# Fitting a nanobody to the toxin RelE

The site on the bacterial toxin RelE posed a mixed chemical problem. An exposed strand offered backbone hydrogen bonds, while hydrophobic side chains lay among acidic and polar ones. A binder had to cover the greasy surface without burying polar groups unpaired.

Target sequence: MKLLQFIETSIFQKKIDTLLSHDEYLSFQEYLRQNPEAGATISATGGCRKIRWAIQGKGKSGGIRVIYYYINTKGEIYLLLAYPKNECENLSDEQKAQLRKVISALGGT

Starting nanobody: QLQLVESGGGLVQAGGSMRLSCAASRNIIDFDLGWHRQAPGKQRELVAKITKVGSYYADSVKGRFTISRDNTKNTVYLQMNSLKVEDTAVYYCAATDKKLGVTYWGQGTQVTVSS

This is the structural model for those sequences.
């Protein structure tokens, strides 16, 4: 049986620790494992997706957004970036290009 | 492009020993490899790491745990001796590709130490 595996960028690792407790993060991972295509695709990123995640009991201000890439044929989810719901992550053209390079290096198109 | 699967967890009496294994889907020789753990309600912590220059251990496990690797089997191990109740956690295998700046994680294996 093939297991979905998470791959984290160093930037994601640092940010997610400030946004979620590890138990909350495990809940997010389980949701994403069951619903890997739930996030909306982001144009000009080669297939990255954005998903919103509400933290139970925290209301509007407790939510986050996660940028990820899902490779169905390999059972892999790349966790690229996370930021709080009340902050707008405005990816520069260079940041989008860097995301495309990471995806290409890891077996994407 | 690297899948990691932990095994070897379970229930063990305090003072006992257990060996965790982490099977990688491909060659791991160029990766920094590690074991992390997370107890309920606590942050995930680095337990042991093995790199090309040596091994590193958290102070709480020094002298009791040993990390090793078998590159021919693409497997990393954590030998845990003299186990204590406070070692109870989910243990995660991690492999870091320093060139790409990414870390691959396994799904975790539960270790429970009873008194």
């Amino acid at each position: 049986m093939k297991l979905l595996q998470f791959i984290e960028t160093s930037i994601f690792q640092k940010k997610i620790d400030t946004l979620l407790s590890h138990d909350e993060y495990l809940s997010f991972q389980e949701y994403l494992r069951q619903n890997p295509e739930a996030g909306a695709t982001i144009s000009a990123t080669g297939g990255c997706r954005k998903i919103r995640w509400a933290i139970q009991g925290k209301g509007k201000s407790g939510g986050i957004r996660v940028i990820y890439y899902y490779i169905n044929t390999k059972g892999e989810i790349y966790l690229l970036l996370a930021y709080p719901k009340n902050e707008c992550e405005n990816l520069s053209d260079e940041q989008k290009a860097q995301l495309r390079k990471v995806i290409s290096a890891l077996g994407g198109t | 492009q690297l899948q990691l699967v932990e095994s070897g967890g379970g229930l063990v009496q305090a003072g006992g020993s257990m060996r965790l294994s982490c099977a990688a889907s491909r060659n791991i020789i160029d990766f920094d490899l590690g074991w992390h753990r997370q107890a309920p309600g606590k942050q995930r912590e680095l337990v042991a790491k093995i790199t090309k220059v040596g091994s590193y251990y958290a102070d709480s496990v020094k002298g009791r745990f040993t990390i090793s690797r078998d590159n021919t089997k693409n497997t990393v191990y954590l030998q845990m001796n003299s186990l204590k109740v406070e070692d109870t956690a989910v243990y995660y295998c991690a492999a870091t590709d320093k060139k790409l700046g990414v870390t691959y994680w396994g799904q975790g294996t539960q270790v429970t130490v009873s008194s």

Numbering is sequential along each chain and follows no antibody scheme. All structures and outcomes here were predicted by computer, and none was checked in the laboratory.

At the start, the nanobody's third binding loop, CDR3, and the adjoining framework ran along that strand: binder G101, T103 and W105 paired backbones with target S10, E8 and F6. Each mutant was built from, and compared with, the best design so far, called the baseline.

## 1. Y104S

Following Y104S, the complex was predicted to be less stable. The CDR3 tyrosine had rested against target Q5 and I7. Serine probably left that surface uncovered, although the mutant could not be placed reliably.

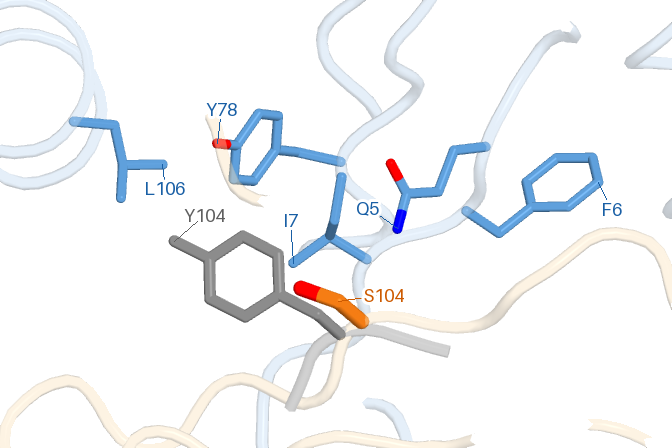
Y104S near target Q5, I7 and Y78, with the old side chain gray, the new one orange and target residues blue. Only one of the repeated predictions is pictured each time, with dashes for its possible hydrogen bonds; the description keeps to bonds found in a majority of the models.

## 2. L100V, G101D, V102I and Y104H

With L100V, G101D, V102I and Y104H in CDR3, the nanobody was expected to bind more weakly than the baseline. The original residues had contacted target Q5, I7, T9, S10 and L106. The new arrangement was uncertain, and no single edit could be blamed.

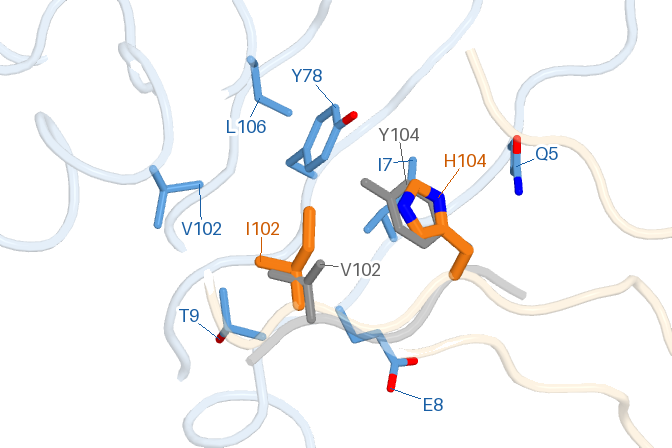
V102I and Y104H near target Q5, I7, T9 and Y78.

## 3. L100I

For predicted binding, L100I was detrimental. The CDR3 leucine had leaned on L106 in a target helix, whereas isoleucine's contacts were unresolved. Both are hydrophobic, so shape may have mattered.

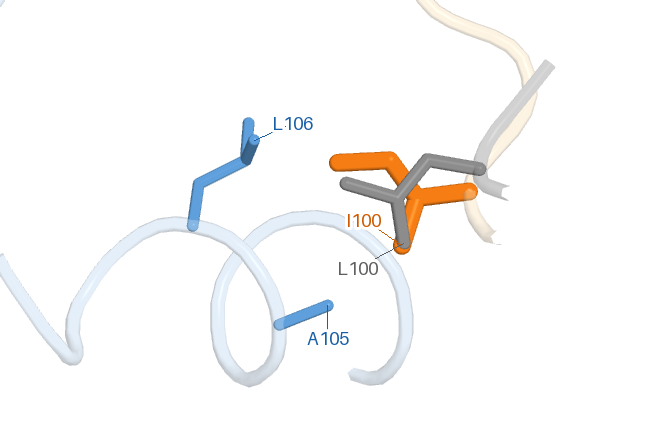
L100I beside target A105 and L106.

## 4. L100Y

The prediction was that L100Y weakened binding. A rigid ring may have fitted less well than leucine beside target L106, but no dependable structure confirmed this.

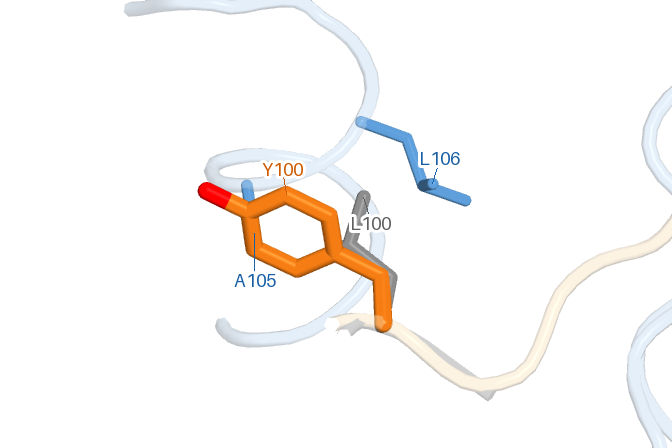
L100Y beside target A105 and L106.

## 5. Y104W

After Y104W, the modelled complex was less stable. Its geometry was unclear, but the result suggested that a larger ring could not simply take over tyrosine's fit against target Q5 and I7.

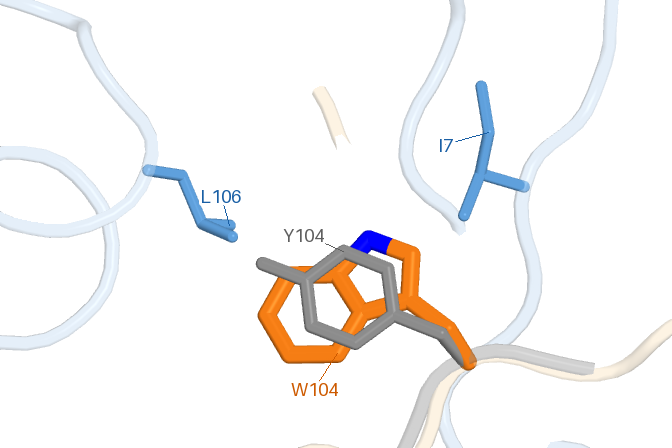
Y104W near target I7 and L106, with the old binder overlaid on the new pose.

## 6. Y104V

The Y104V mutant was predicted to bind more weakly than the baseline. Valine is hydrophobic but perhaps too short to span target Q5 and I7 as tyrosine had. Its own contacts remained uncertain.

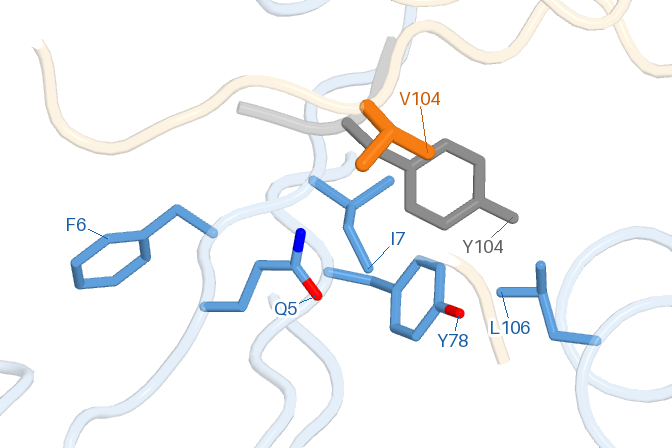
Y104V near target Q5, I7 and Y78.

## 7. Y104T

Y104T was detrimental to computed binding. The mutant had no trustworthy placement. As with serine, a hydroxyl on a short side chain apparently could not replace the ring against target Q5 and I7.

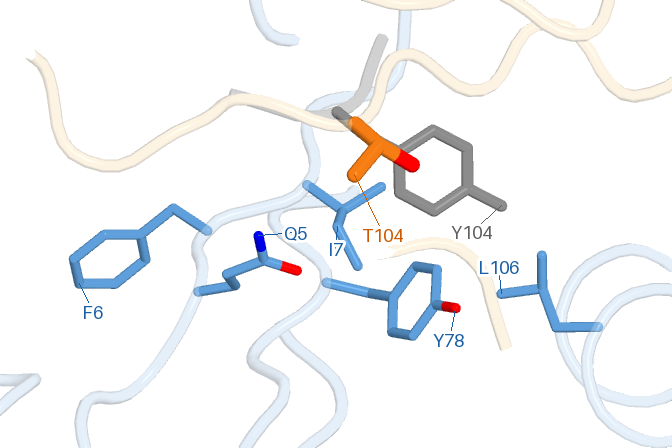
Y104T near target Q5, I7 and Y78.

## 8. L100Q

L100Q was expected to weaken binding. Glutamine's polar amide is plausibly a poorer partner than leucine for target L106, though the model left its position in doubt.

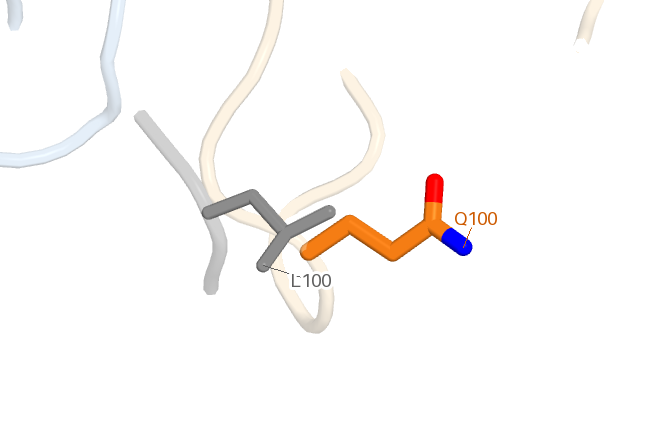
L100Q, with the old binder overlaid on the new pose and no target residue near enough to draw.

## 9. L100I, V102T, T103S and Y104F

Following L100I, V102T, T103S and Y104F, predicted stability fell. Binder V102 had touched target I7 and T9, and binder T103 had hydrogen-bonded to target Q13. The new contacts could not be established. L100I had already fared worse alone, so the other edits' effects remained open. The starting design was still the baseline.

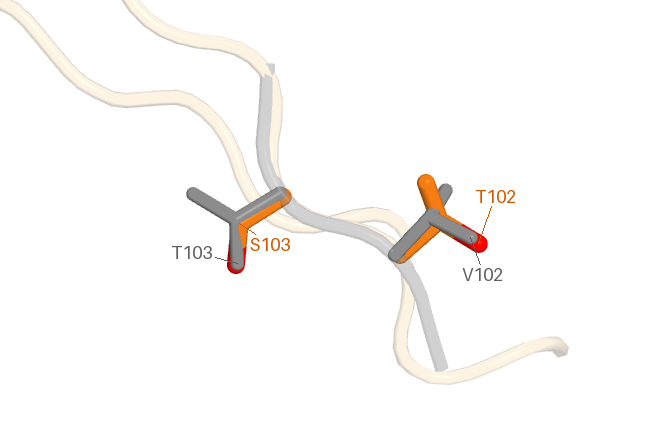
V102T and T103S, with the old binder overlaid on the new pose and no target residue near enough to draw.

## 10. V102L

The V102L mutant was predicted to bind more strongly and became the baseline. Leucine kept valine's contacts with target I7 and T9 and also reached target Y78 and the target's own V102. Its extra length probably filled this hydrophobic patch better. Elsewhere, binder Q1 gained contact with target E76, and binder L100 with target K101.

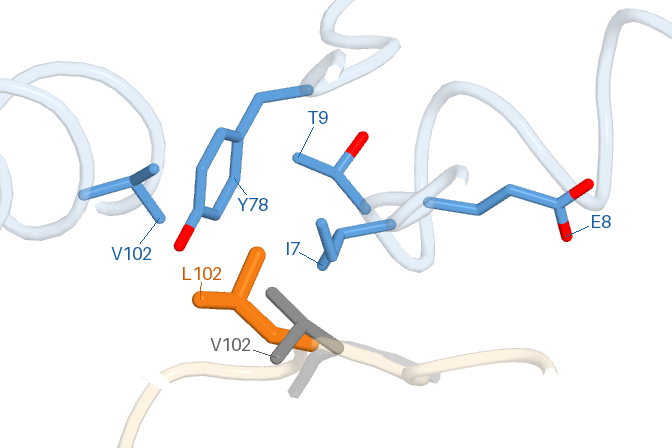
V102L among target I7, T9, Y78 and V102.

## 11. L100S

For modelled binding, L100S was detrimental. In the new baseline, leucine had lain against target K101 while its backbone hydrogen-bonded to target Q98. Serine presumably offered too little nonpolar surface, although its placement was unreliable.

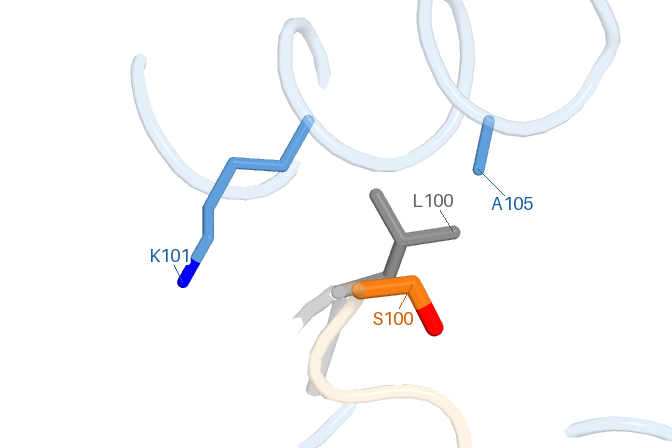
L100S near target K101 and A105.

## 12. S55A

The prediction was that S55A left binding about unchanged. Neither residue at this CDR2 position touched the target consistently. A new hydrogen bond from the backbone of binder G41 to target D23 brought no evident benefit, and the edit was not kept.

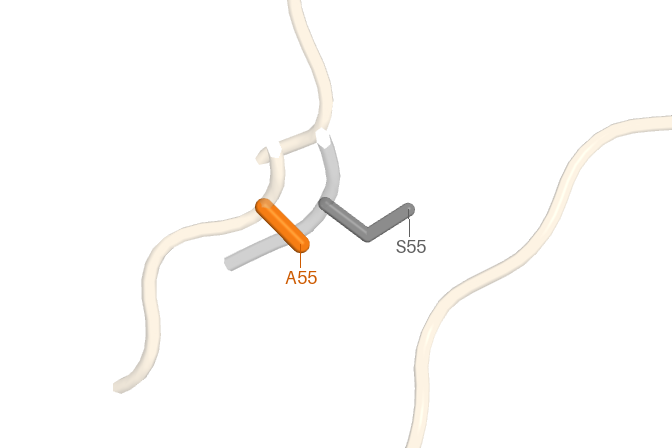
S55A, with no target residue near enough to draw.

## 13. F31L, D97R, K98P and G101D

Following F31L, D97R, K98P and G101D, the complex was predicted to be far more stable, and all four edits entered the baseline.

Binder G101 had used its backbone to hydrogen-bond with target S10 and Q98. Aspartate instead nestled against S10 and bonded to both its backbone and its side chain. A carboxylate suits such a spot because it can accept hydrogen bonds from an amide and a hydroxyl together. Binder positions 31 in CDR1 and 97 and 98 in CDR3 made no lasting target contact before or after, though proline may have stiffened the loop.

In the framework, Q43 gained packing and a hydrogen bond with target D17, while Q38 lost a hydrogen bond to target H22. Binder Q1 gave up packing against target K74 and replaced binder Q3 in bonding to its backbone.

G101D offered the most visible explanation, but it was never tried alone and had also appeared in the poorer mutant 2. The credit belonged to the set.

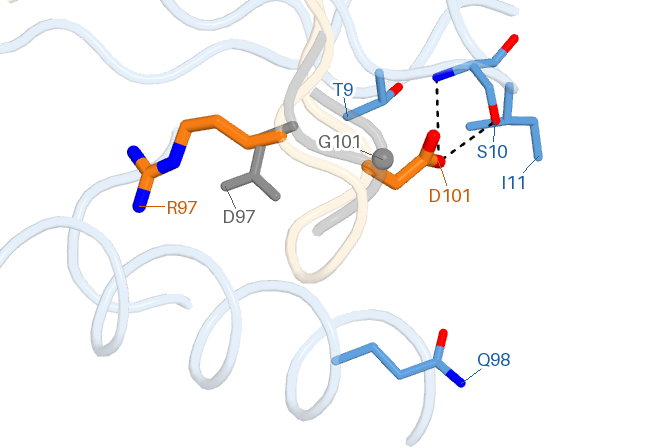
G101D and D97R with target T9, S10, I11 and Q98.

## 14. L100N, D101P, L102Y and T103I

With L100N, D101P, L102Y and T103I, the nanobody was expected to bind far more weakly than the baseline. Binder L100 had only grazed target A105, but the other residues were well engaged. Proline and isoleucine could not reproduce the side-chain hydrogen bonds to target S10 and Q13, and tyrosine may have crowded target I7 and Y78. No reliable structure emerged, and these causes could not be separated.

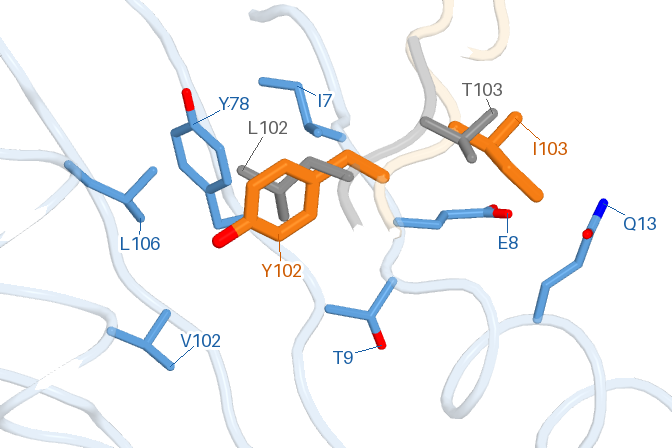
L102Y and T103I near target I7, E8, Q13 and Y78.

## 15. D101T, L102Y, T103E and Y104E

For predicted binding, D101T, L102Y, T103E and Y104E were together severely detrimental. They replaced the stretch that had held target I7, E8, S10, Q13 and Y78. The glutamates may have been repelled by target E8 and covered I7 poorly, but the geometry was uncertain and no edit was isolated.

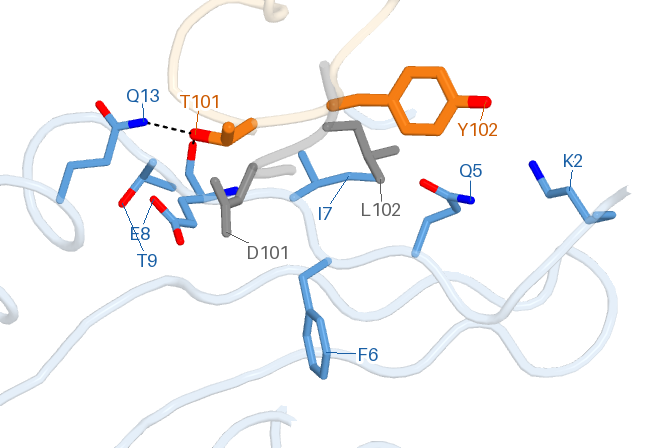
D101T and L102Y with target I7, E8, T9 and Q13, the old binder overlaid on the new pose.

## 16. Y104F

Y104F was predicted to weaken binding and was not kept. Phenylalanine preserved the contact with target I7, while binder Q43 stopped packing against target D17. Tyrosine's hydroxyl had shown no hydrogen bond to the target, so the local contacts did not explain the loss.

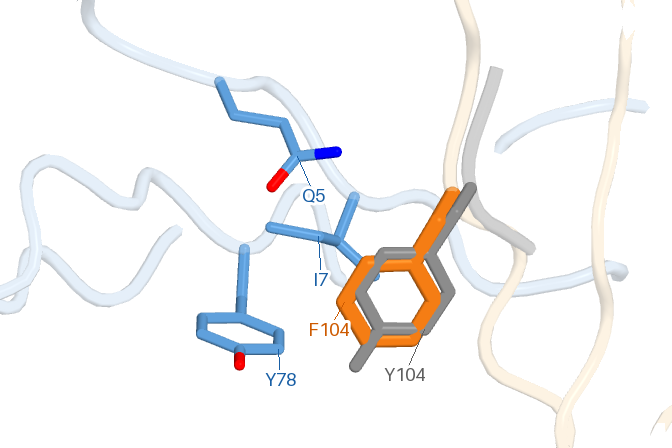
Y104F near target Q5, I7 and Y78.

## The final design and what RelE favors

Mutant 13 was the best overall, carrying F31L, D97R, K98P, G101D and V102L. It was predicted to bind far better than the start, with moderate confidence in its interface.

Final nanobody: QLQLVESGGGLVQAGGSMRLSCAASRNIIDLDLGWHRQAPGKQRELVAKITKVGSYYADSVKGRFTISRDNTKNTVYLQMNSLKVEDTAVYYCAATRPKLDLTYWGQGTQVTVSS

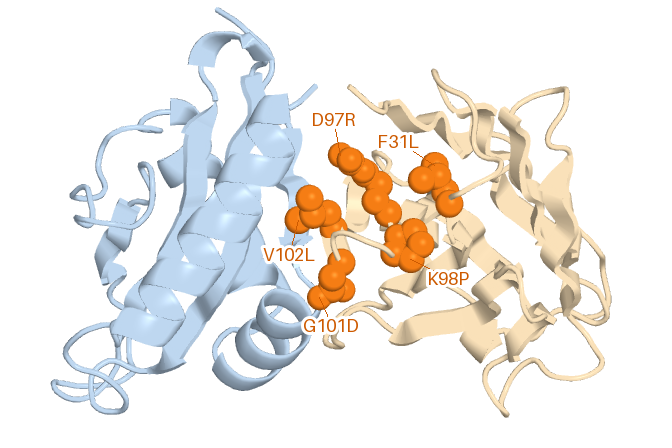
The final complex, with RelE pale blue, the nanobody pale orange and side chains that differ from the start as orange spheres.

The predictions favored a CDR3 lying along the target strand, with binder positions 101 to 104 at its core. Position 102 preferred leucine to valine against target I7 and Y78. Position 104 preferred tyrosine, beside target I7, to every replacement tried alone. Aspartate at 101 suited target S10, at least alongside L31, R97 and P98. Threonine at 103 paired backbones with target E8 and hydrogen-bonded to target Q13, though it was never edited alone.

The framework contacts were never edited directly. Binder R44 formed a salt bridge with target E8, which binder W105 also engaged, and binder Q43 hydrogen-bonded to the target backbone at D17, L20 and H22.

The predictions argued against shrinking or enlarging binder Y104, replacing binder L100 despite its faint final contact, and rewriting several of the contacting CDR3 residues at once.